# Substitutions in a nanobody against a HicB family protein

The target was a bacterial predicted nuclease of the RNase H fold, HicB family.

Target sequence: MNSYLHYKDYIGSVVFSEDDEVFHGKVIGIKDLLSFEGDSVSALIEDFHDAIDEYLEYCNENGKKPEKPFKGSFNVRIQPDLHRAAALAASASGKTLNAFVEDAIRLNIINTEQQ

Starting nanobody (VHH), numbered sequentially along the chain: QVQLVESGGGMVQPGGSLRLSCAASGFFFIFRSMSWVRRAPGKGPEWVSTISPGGIKTSYAESVEGRFTISRDNAKNTLYLQMNSLKPEDTALYYCAKGNPESRGLRDAYWGQGTQVTVSS

Predicted complex (target, then binder):
Amino acid sequence: MNSYLHYKDYIGSVVFSEDDEVFHGKVIGIKDLLSFEGDSVSALIEDFHDAIDEYLEYCNENGKKPEKPFKGSFNVRIQPDLHRAAALAASASGKTLNAFVEDAIRLNIINTEQQ
Amino acid sequence: QVQLVESGGGMVQPGGSLRLSCAASGFFFIFRSMSWVRRAPGKGPEWVSTISPGGIKTSYAESVEGRFTISRDNAKNTLYLQMNSLKPEDTALYYCAKGNPESRGLRDAYWGQGTQVTVSS
Repeated sequence: MNSYLHYKDYIGSVVFSEDDEVFHGKVIGIKDLLSFEGDSVSALIEDFHDAIDEYLEYCNENGKKPEKPFKGSFNVRIQPDLHRAAALAASASGKTLNAFVEDAIRLNIINTEQQ
Repeated sequence: QVQLVESGGGMVQPGGSLRLSCAASGFFFIFRSMSWVRRAPGKGPEWVSTISPGGIKTSYAESVEGRFTISRDNAKNTLYLQMNSLKPEDTALYYCAKGNPESRGLRDAYWGQGTQVTVSS
């Protein structure tokens, strides 16, 4: 079971470091490298919130638009024959390739959750 | 893990100046606020100054405002404190801290081992 922290539309993943006896975390889904840590659950969550708030402050101070995770666009690499088959199937169904792929992803997620 | 190493302390006469440095590693310095905290003999920790991640916003304890200047070099992951017009009451162990301990309390701050500043005749 994986648990994630959520704050202001950001998601943080967490691991425990036995050697350092702390929880370490990283904000996932963005290129900017944001980390946080704590030696207790409370300290970890507080540092996660601080890291996000301070990142947003940094962006404001530098005229940088904050990165947002999971914007709905990503690159995939698939077999050329599958690419062609998907494009042809989308066209036959009156859909864009994007819409066809989005529907396929949605269906696969529903099937995984129902299994 | 967060590591903060302070340096630049020493003995100085009243009215003198010192510049403290803090080398930071184990986290992404550029995205975090940084602070100086000090502990005078026989006293608890006292917040001194905080600087925003971009270095634009600074704040100071009333006792040091106008005499101390906090700055940072994000390319070198280094925090600085320029201390001018030093007084005997500035004698303390000075710590570099990640974040803003003024708002989160001094107990939970990540800080280094400290560097001693002694101001005496």

No experimental data stand behind these structures or binding outcomes; all are computed predictions.

1. With binder Arg104 to Gly introduced, the predicted verdict for binding was impairment. In CDR3, the arginine had rested against target Glu46 and Asp50, forming a salt bridge with the latter. The mutant could not be placed reliably on the target, plausibly because glycine offered neither reach nor charge to that acidic helix. The starting design remained the running best.

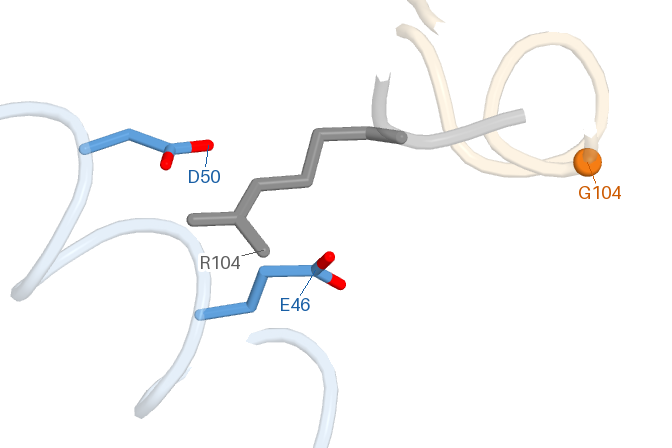
Arg104 to Gly, overlaid on the earlier pose, with the old side chain in gray, the new residue in orange, and target Glu46 and Asp50 in blue. The close-ups each come from a single predicted structure, whose polar contacts are dashed; the discussion ignores those that don't recur across predictions.

2. On this prediction, Asp108 to Arg made binding about the same. Neither side chain at this CDR3 position kept a steady contact with the target, so the charge reversal had no direct pairing to make or break. It was not kept.

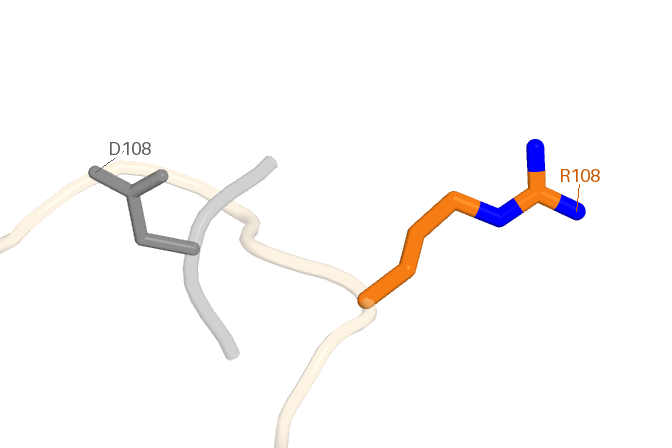
Asp108 to Arg, with the old binder overlaid on the new pose and no target residue near enough to draw.

3. With Phe28 to Met, the predicted affinity of the binder for the target rose. The CDR1 phenylalanine had lain against target Leu33 and Ser35, whereas methionine touched only Leu33. A flexible hydrophobic chain may have fitted this junction of loop and strand more easily than a ring, although the contacts alone did not explain the gain. This mutant became the running best.

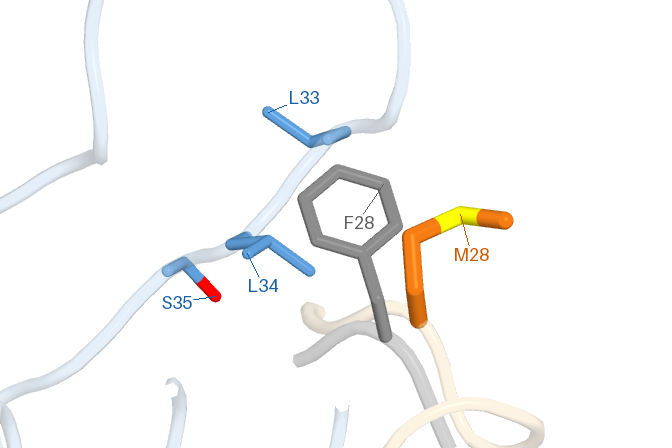
Phe28 to Met, with target Leu33, Leu34 and Ser35.

4. Lys57 to Arg greatly weakened predicted binding. In CDR2, both lysine and arginine formed a salt bridge with target Glu57, so the contacts gave no reason for so large a loss. Conserving the charge was evidently not enough, and the lysine stayed.

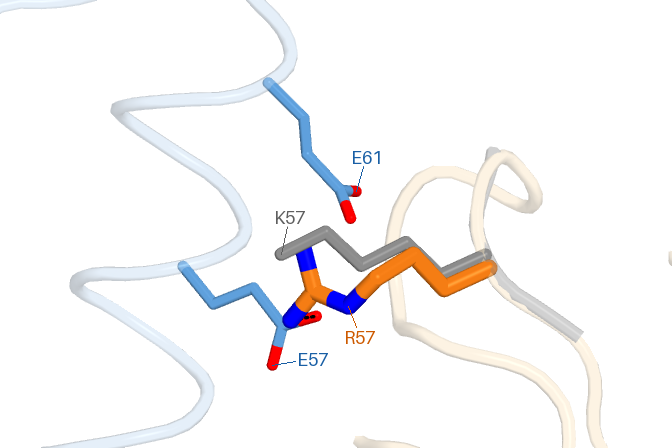
Binder Lys57 to Arg, with target Glu57 and Glu61.

5. When Met28 to Pro and Ser52 to Gly were introduced together, the computed verdict was improvement. Proline lay against target Leu34 as well as Leu33, a reasonable setting for its compact nonpolar ring. In CDR2, glycine gave up the serine's hydrogen bond to target Glu61 and only grazed target Glu57. Nearby, binder Gly54 lost its backbone hydrogen bond to Glu61, and binder Lys57 traded its salt bridge with Glu57 for packing against Glu61. Neither substitution was tested alone, so the credit could not be divided. Both entered the running best.

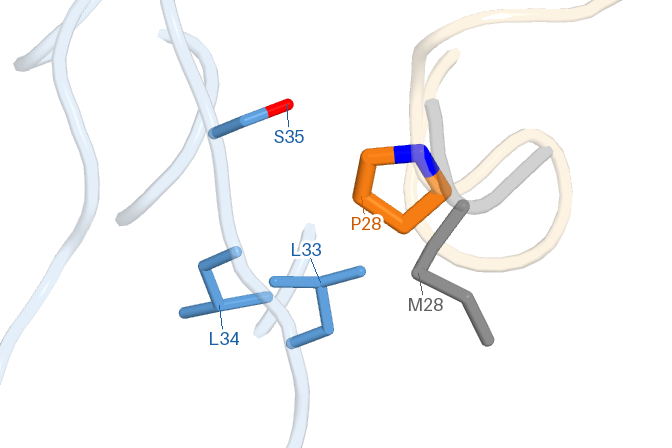
Met28 to Pro, with target Leu33, Leu34 and Ser35.

6. As modelled, Ser33 to Asp made binding weaker. This CDR1 position kept its backbone hydrogen bond to target Glu54 and added some packing there, but the new carboxylate sat close to those of target Glu54 and Glu57. Repulsion was the likely cost, and binder Lys57 also came away from target Glu61. Serine was retained.

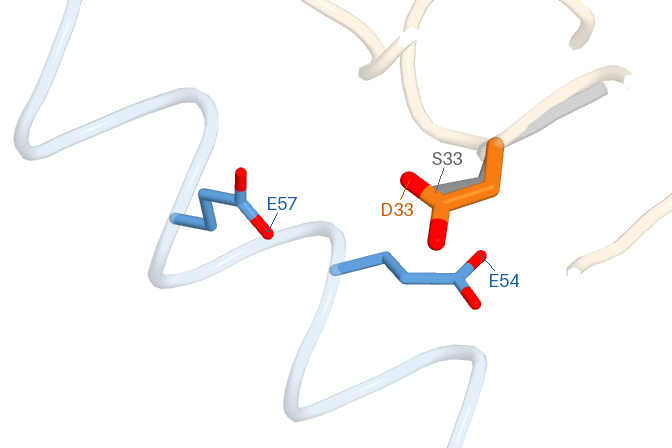
Ser33 to Asp, with target Glu54 and Glu57.

7. With Pro28 to Met and Lys98 to Ile, the expected affinity fell sharply. Proline had contacted target Leu33 and Leu34, and Lys98 in CDR3 had formed salt bridges with target Glu37 and Asp47. No dependable binding arrangement emerged for the mutant. Since methionine had been acceptable in mutant 3, the lost charge was a reasonable suspect, though its effect was not isolated. Both substitutions were dropped.

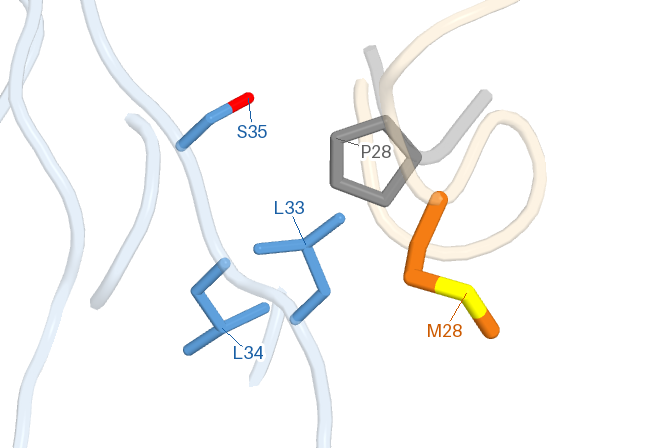
Pro28 to Met, with target Leu33, Leu34 and Ser35.

8. Arg104 to Lys had essentially no effect on predicted binding. Lysine preserved the salt bridge to target Asp50 while losing the arginine's packing against target Glu46. Read alongside mutant 1, this suggested that a positive charge reaching Asp50 mattered more than the exact shape of the side chain. The running best kept arginine.

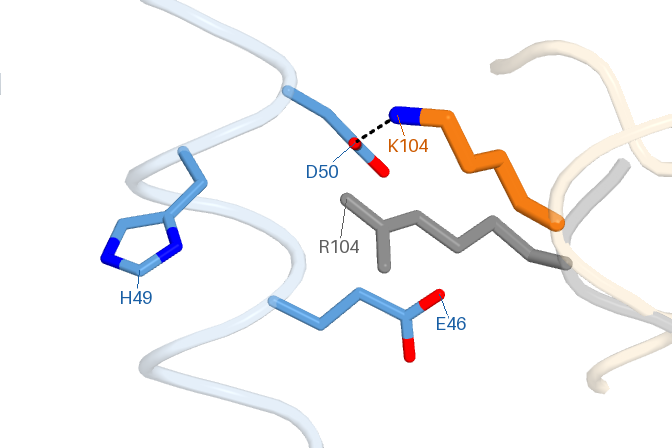
Arg104 to Lys, with target Glu46, His49 and Asp50.

9. For Pro28 to Asn combined with Gly54 to Asp, the predicted verdict was severe impairment. Proline had sat against target Leu33 and Leu34, while the CDR2 glycine had just brushed target Tyr58, Glu61 and Asn62. The mutant's position on the target was uncertain. A polar amide beside the leucines, an acid near Glu61, or both could have been responsible, and neither was carried forward.

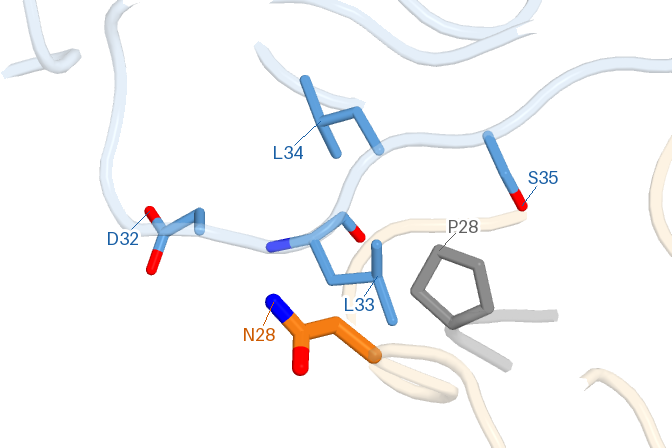
Pro28 to Asn, with target Asp32, Leu33, Leu34 and Ser35.

10. On this prediction, Asp108 to Arg, now in the Pro28 and Gly52 background, made binding stronger. Position 108 still had no steady partner on the target, but binder Arg104 gained packing against target Asp50. The effect may have been indirect, through the shape of CDR3 or a more positive charge near an acidic surface. Because the same substitution had been neutral in mutant 2, any such benefit apparently depended on the rest of the binder. Arg108 joined the running best.

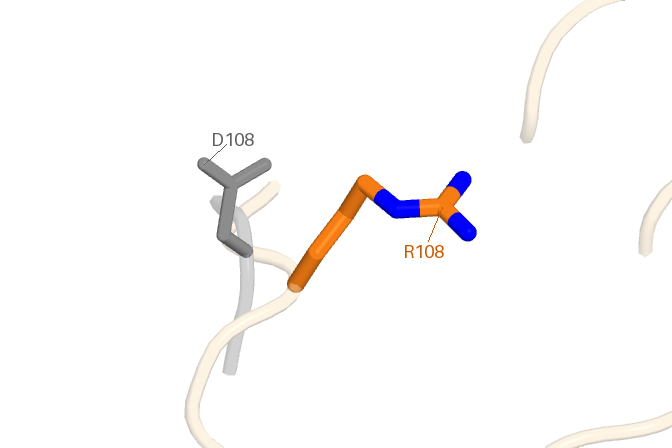
Asp108 to Arg, with no target residue close enough to be shown.

11. With Ser33 to Arg, the modelled affinity fell. Arginine kept the backbone hydrogen bond to target Glu54, packed against it, and added salt bridges to target Glu54 and Glu57. Elsewhere, however, binder Pro28 lost contact with target Leu34, and binder Lys98 lost its bridge to target Glu37. Both charges had now fared worse than serine, which suggested that this position preferred a small, neutral side chain. Serine stayed.

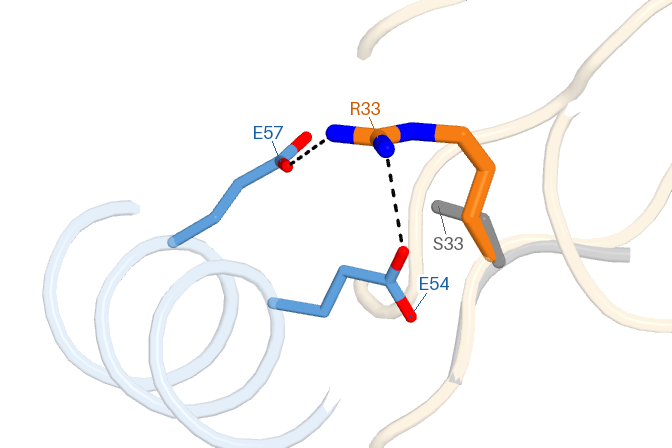
Ser33 to Arg, with target Glu54 and Glu57.

12. Pro28 to Thr together with Ala109 to Asp greatly weakened computed binding. Threonine replaced the packing against target Leu33 and Leu34 with a hydrogen bond to the Leu33 backbone. In CDR3, alanine had only skimmed target Asp39, and aspartate put a like charge beside it. Lost nonpolar contact and repulsion could each have contributed, and the pair was discarded.

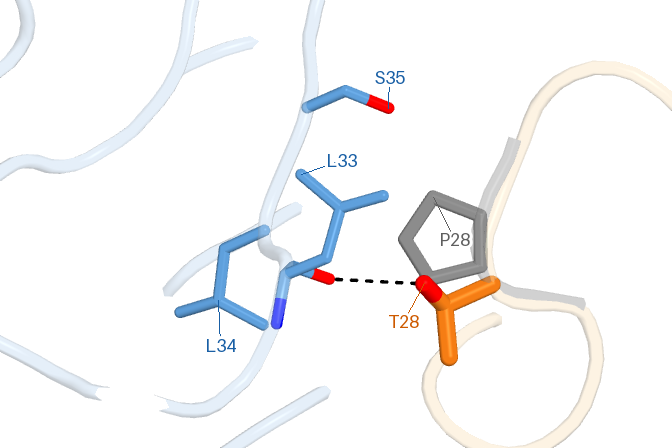
Pro28 to Thr, with target Leu33, Leu34 and Ser35.

13. When Tyr110 to Arg was introduced, the predicted verdict was no appreciable change. The CDR3 tyrosine had hydrogen bonded to the backbone of target Glu37 and leaned on Glu37 and Asp47, whereas arginine hardly reached Glu37. Binder Pro28 lost its contact with target Leu34, and binder Lys98 its bridge to Glu37, while binder Arg108 gained packing against target Ala43. That contact or the added positive charge may have offset the losses. The running best kept tyrosine.

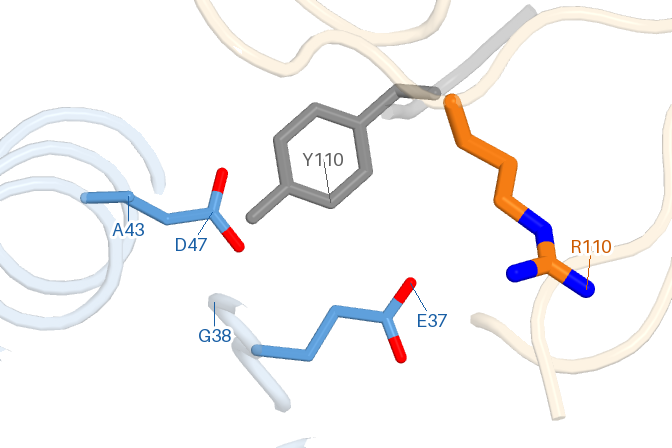
Tyr110 to Arg, with target Glu37, Gly38, Ala43 and Asp47.

14. As computed, Arg32 to Asn made binding far weaker. This CDR1 arginine had spanned a stretch of target helix, bridging to Asp47 and Glu54 and lying over Ala51 between them. The mutant had no trustworthy placement, probably because a short, neutral asparagine could replace neither salt bridge. Arginine was retained.

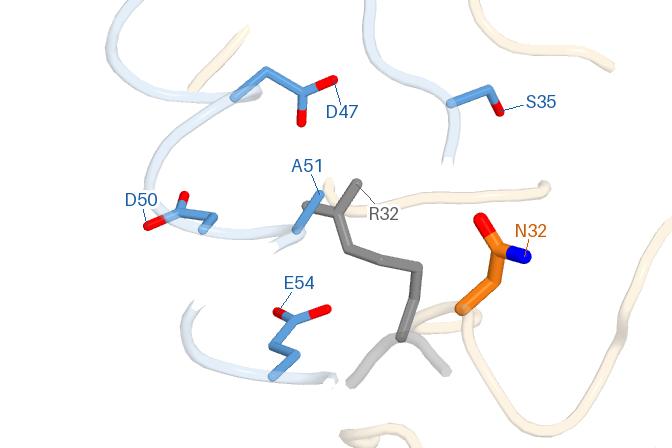
Arg32 to Asn, with target Ser35, Asp47, Asp50, Ala51 and Glu54.

15. With Ile30 to Tyr and Gly54 to Arg, the predicted affinity fell steeply. The CDR1 isoleucine had rested on target Tyr58, and the glycine had lightly touched target Tyr58, Glu61 and Asn62. The mutant could not be positioned with confidence. Larger side chains might have crowded this end of the target helix, but their separate effects were unknown. Neither was kept.

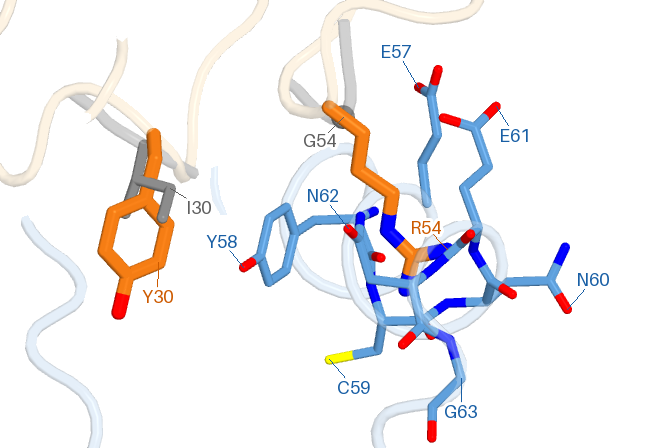
Gly54 to Arg and Ile30 to Tyr, overlaid on the earlier pose, with target residues including Glu57, Tyr58, Glu61 and Asn62.

16. Lys57 to Asp with Asn100 to Arg severely weakened modelled binding. In the running best, the lysine packed against target Glu61 and formed a salt bridge with it, while Asn100 in CDR3 had no lasting target contact. The mutant gave no reliable complex. An acid facing the target's glutamates was a plausible cause, although harm from Arg100 could not be excluded. Both substitutions were left behind.

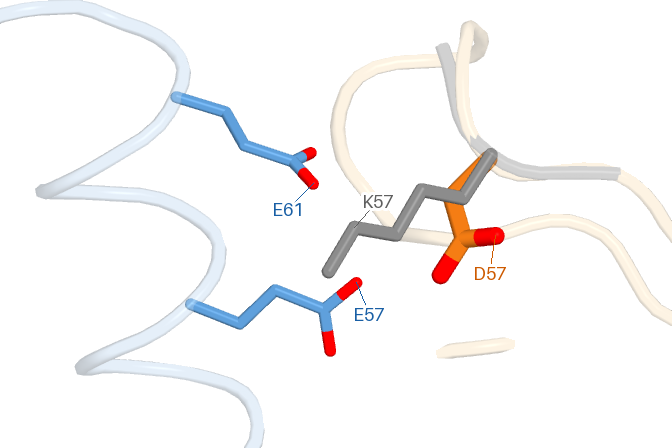
Binder Lys57 to Asp, overlaid on the earlier pose, with target Glu57 and Glu61.

17. Once Pro28 to Ile and Phe31 to Val were introduced, the computed verdict was a large impairment. Proline had touched target Leu33 and Leu34, and Phe31, also in CDR1, had nestled among target Asp32, Leu34, Tyr55 and Tyr58. The mutant's binding geometry was left unresolved. Both replacements were hydrophobic, which pointed to size or shape as the problem without showing at which position. The running best was unchanged.

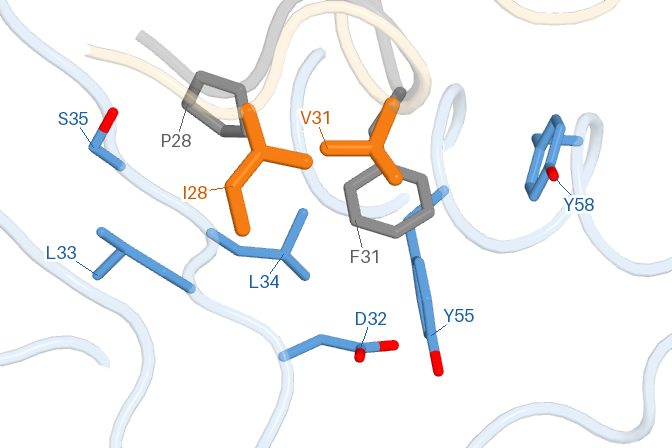
Phe31 to Val and Pro28 to Ile, with target residues including Asp32, Leu33, Leu34, Tyr55 and Tyr58.

18. On this prediction, Phe31 to Val alone made binding much weaker. Valine still reached target Tyr58 but lost target Asp32, Leu34 and Tyr55. Binder Arg104 also exchanged its packing against target Asp50 for a salt bridge with target Asp47. Replacing the ring was therefore enough for a large loss even with Pro28 in place, probably because valine was too small to cover this mostly hydrophobic patch. Phenylalanine stayed.

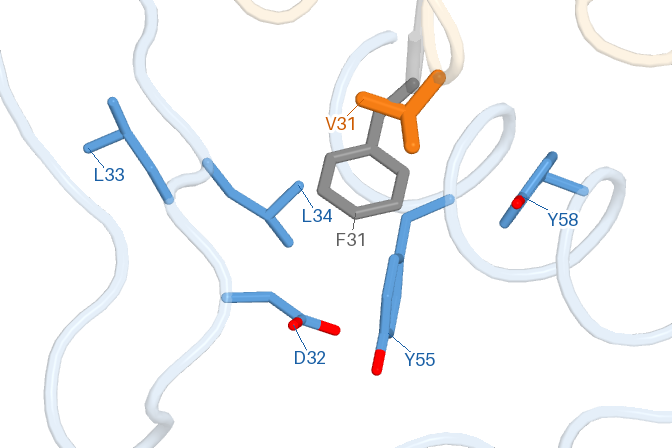
Phe31 to Val, with target Asp32, Leu33, Leu34, Tyr55 and Tyr58.

The best design overall was mutant 10: QVQLVESGGGMVQPGGSLRLSCAASGFPFIFRSMSWVRRAPGKGPEWVSTIGPGGIKTSYAESVEGRFTISRDNAKNTLYLQMNSLKPEDTALYYCAKGNPESRGLRRAYWGQGTQVTVSS

It differed from the start by Phe28 to Pro, Ser52 to Gly and Asp108 to Arg. Its predicted binding was far better than that of the starting nanobody, and its interface was modelled with moderate confidence.

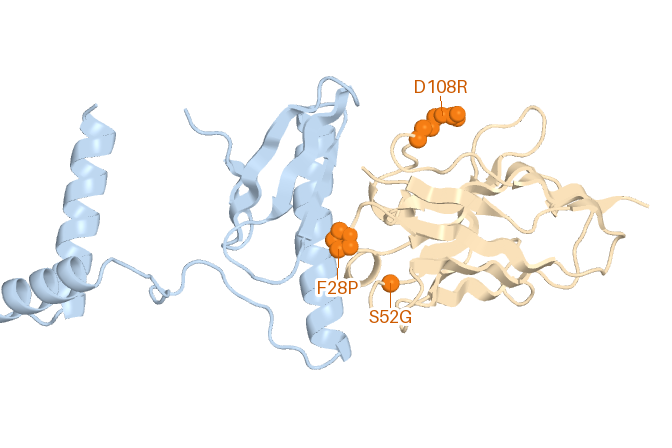
The whole final complex, with the target in pale blue, the binder in pale orange, and the side chains that differ from the start as orange spheres.

Overall, the predictions favored a binder that met this target's acidic surface with well-placed positive charges. The clearest cases were Arg32, reaching target Asp47 and Glu54, and either arginine or lysine at 104, reaching target Asp50. The best design also paired Lys57 with target Glu61, Lys98 with target Glu37 and Asp47, and Arg107 with target Glu46, although Lys98 was never changed alone and Arg107 was never varied. Arg108 helped in one background without a steady contact of its own, and position 110 accepted tyrosine or arginine.

For the nonpolar part of the site, the predictions favored the large aromatic Phe31 against target Leu34, Tyr55 and Tyr58, with binder Ile30 and Pro53 also resting on Tyr58. They preferred Pro28 beside the target leucines, in combination with Gly52, and a small, neutral serine at binder position 33. They argued against short replacements for Phe31, Arg32 or Arg104, against either charge at 33, and against arginine in place of Lys57. Less directly, since the evidence came from paired substitutions, they also disfavored acids at binder positions 54, 57 and 109, polar residues at 28, and added bulk at 30 and 54.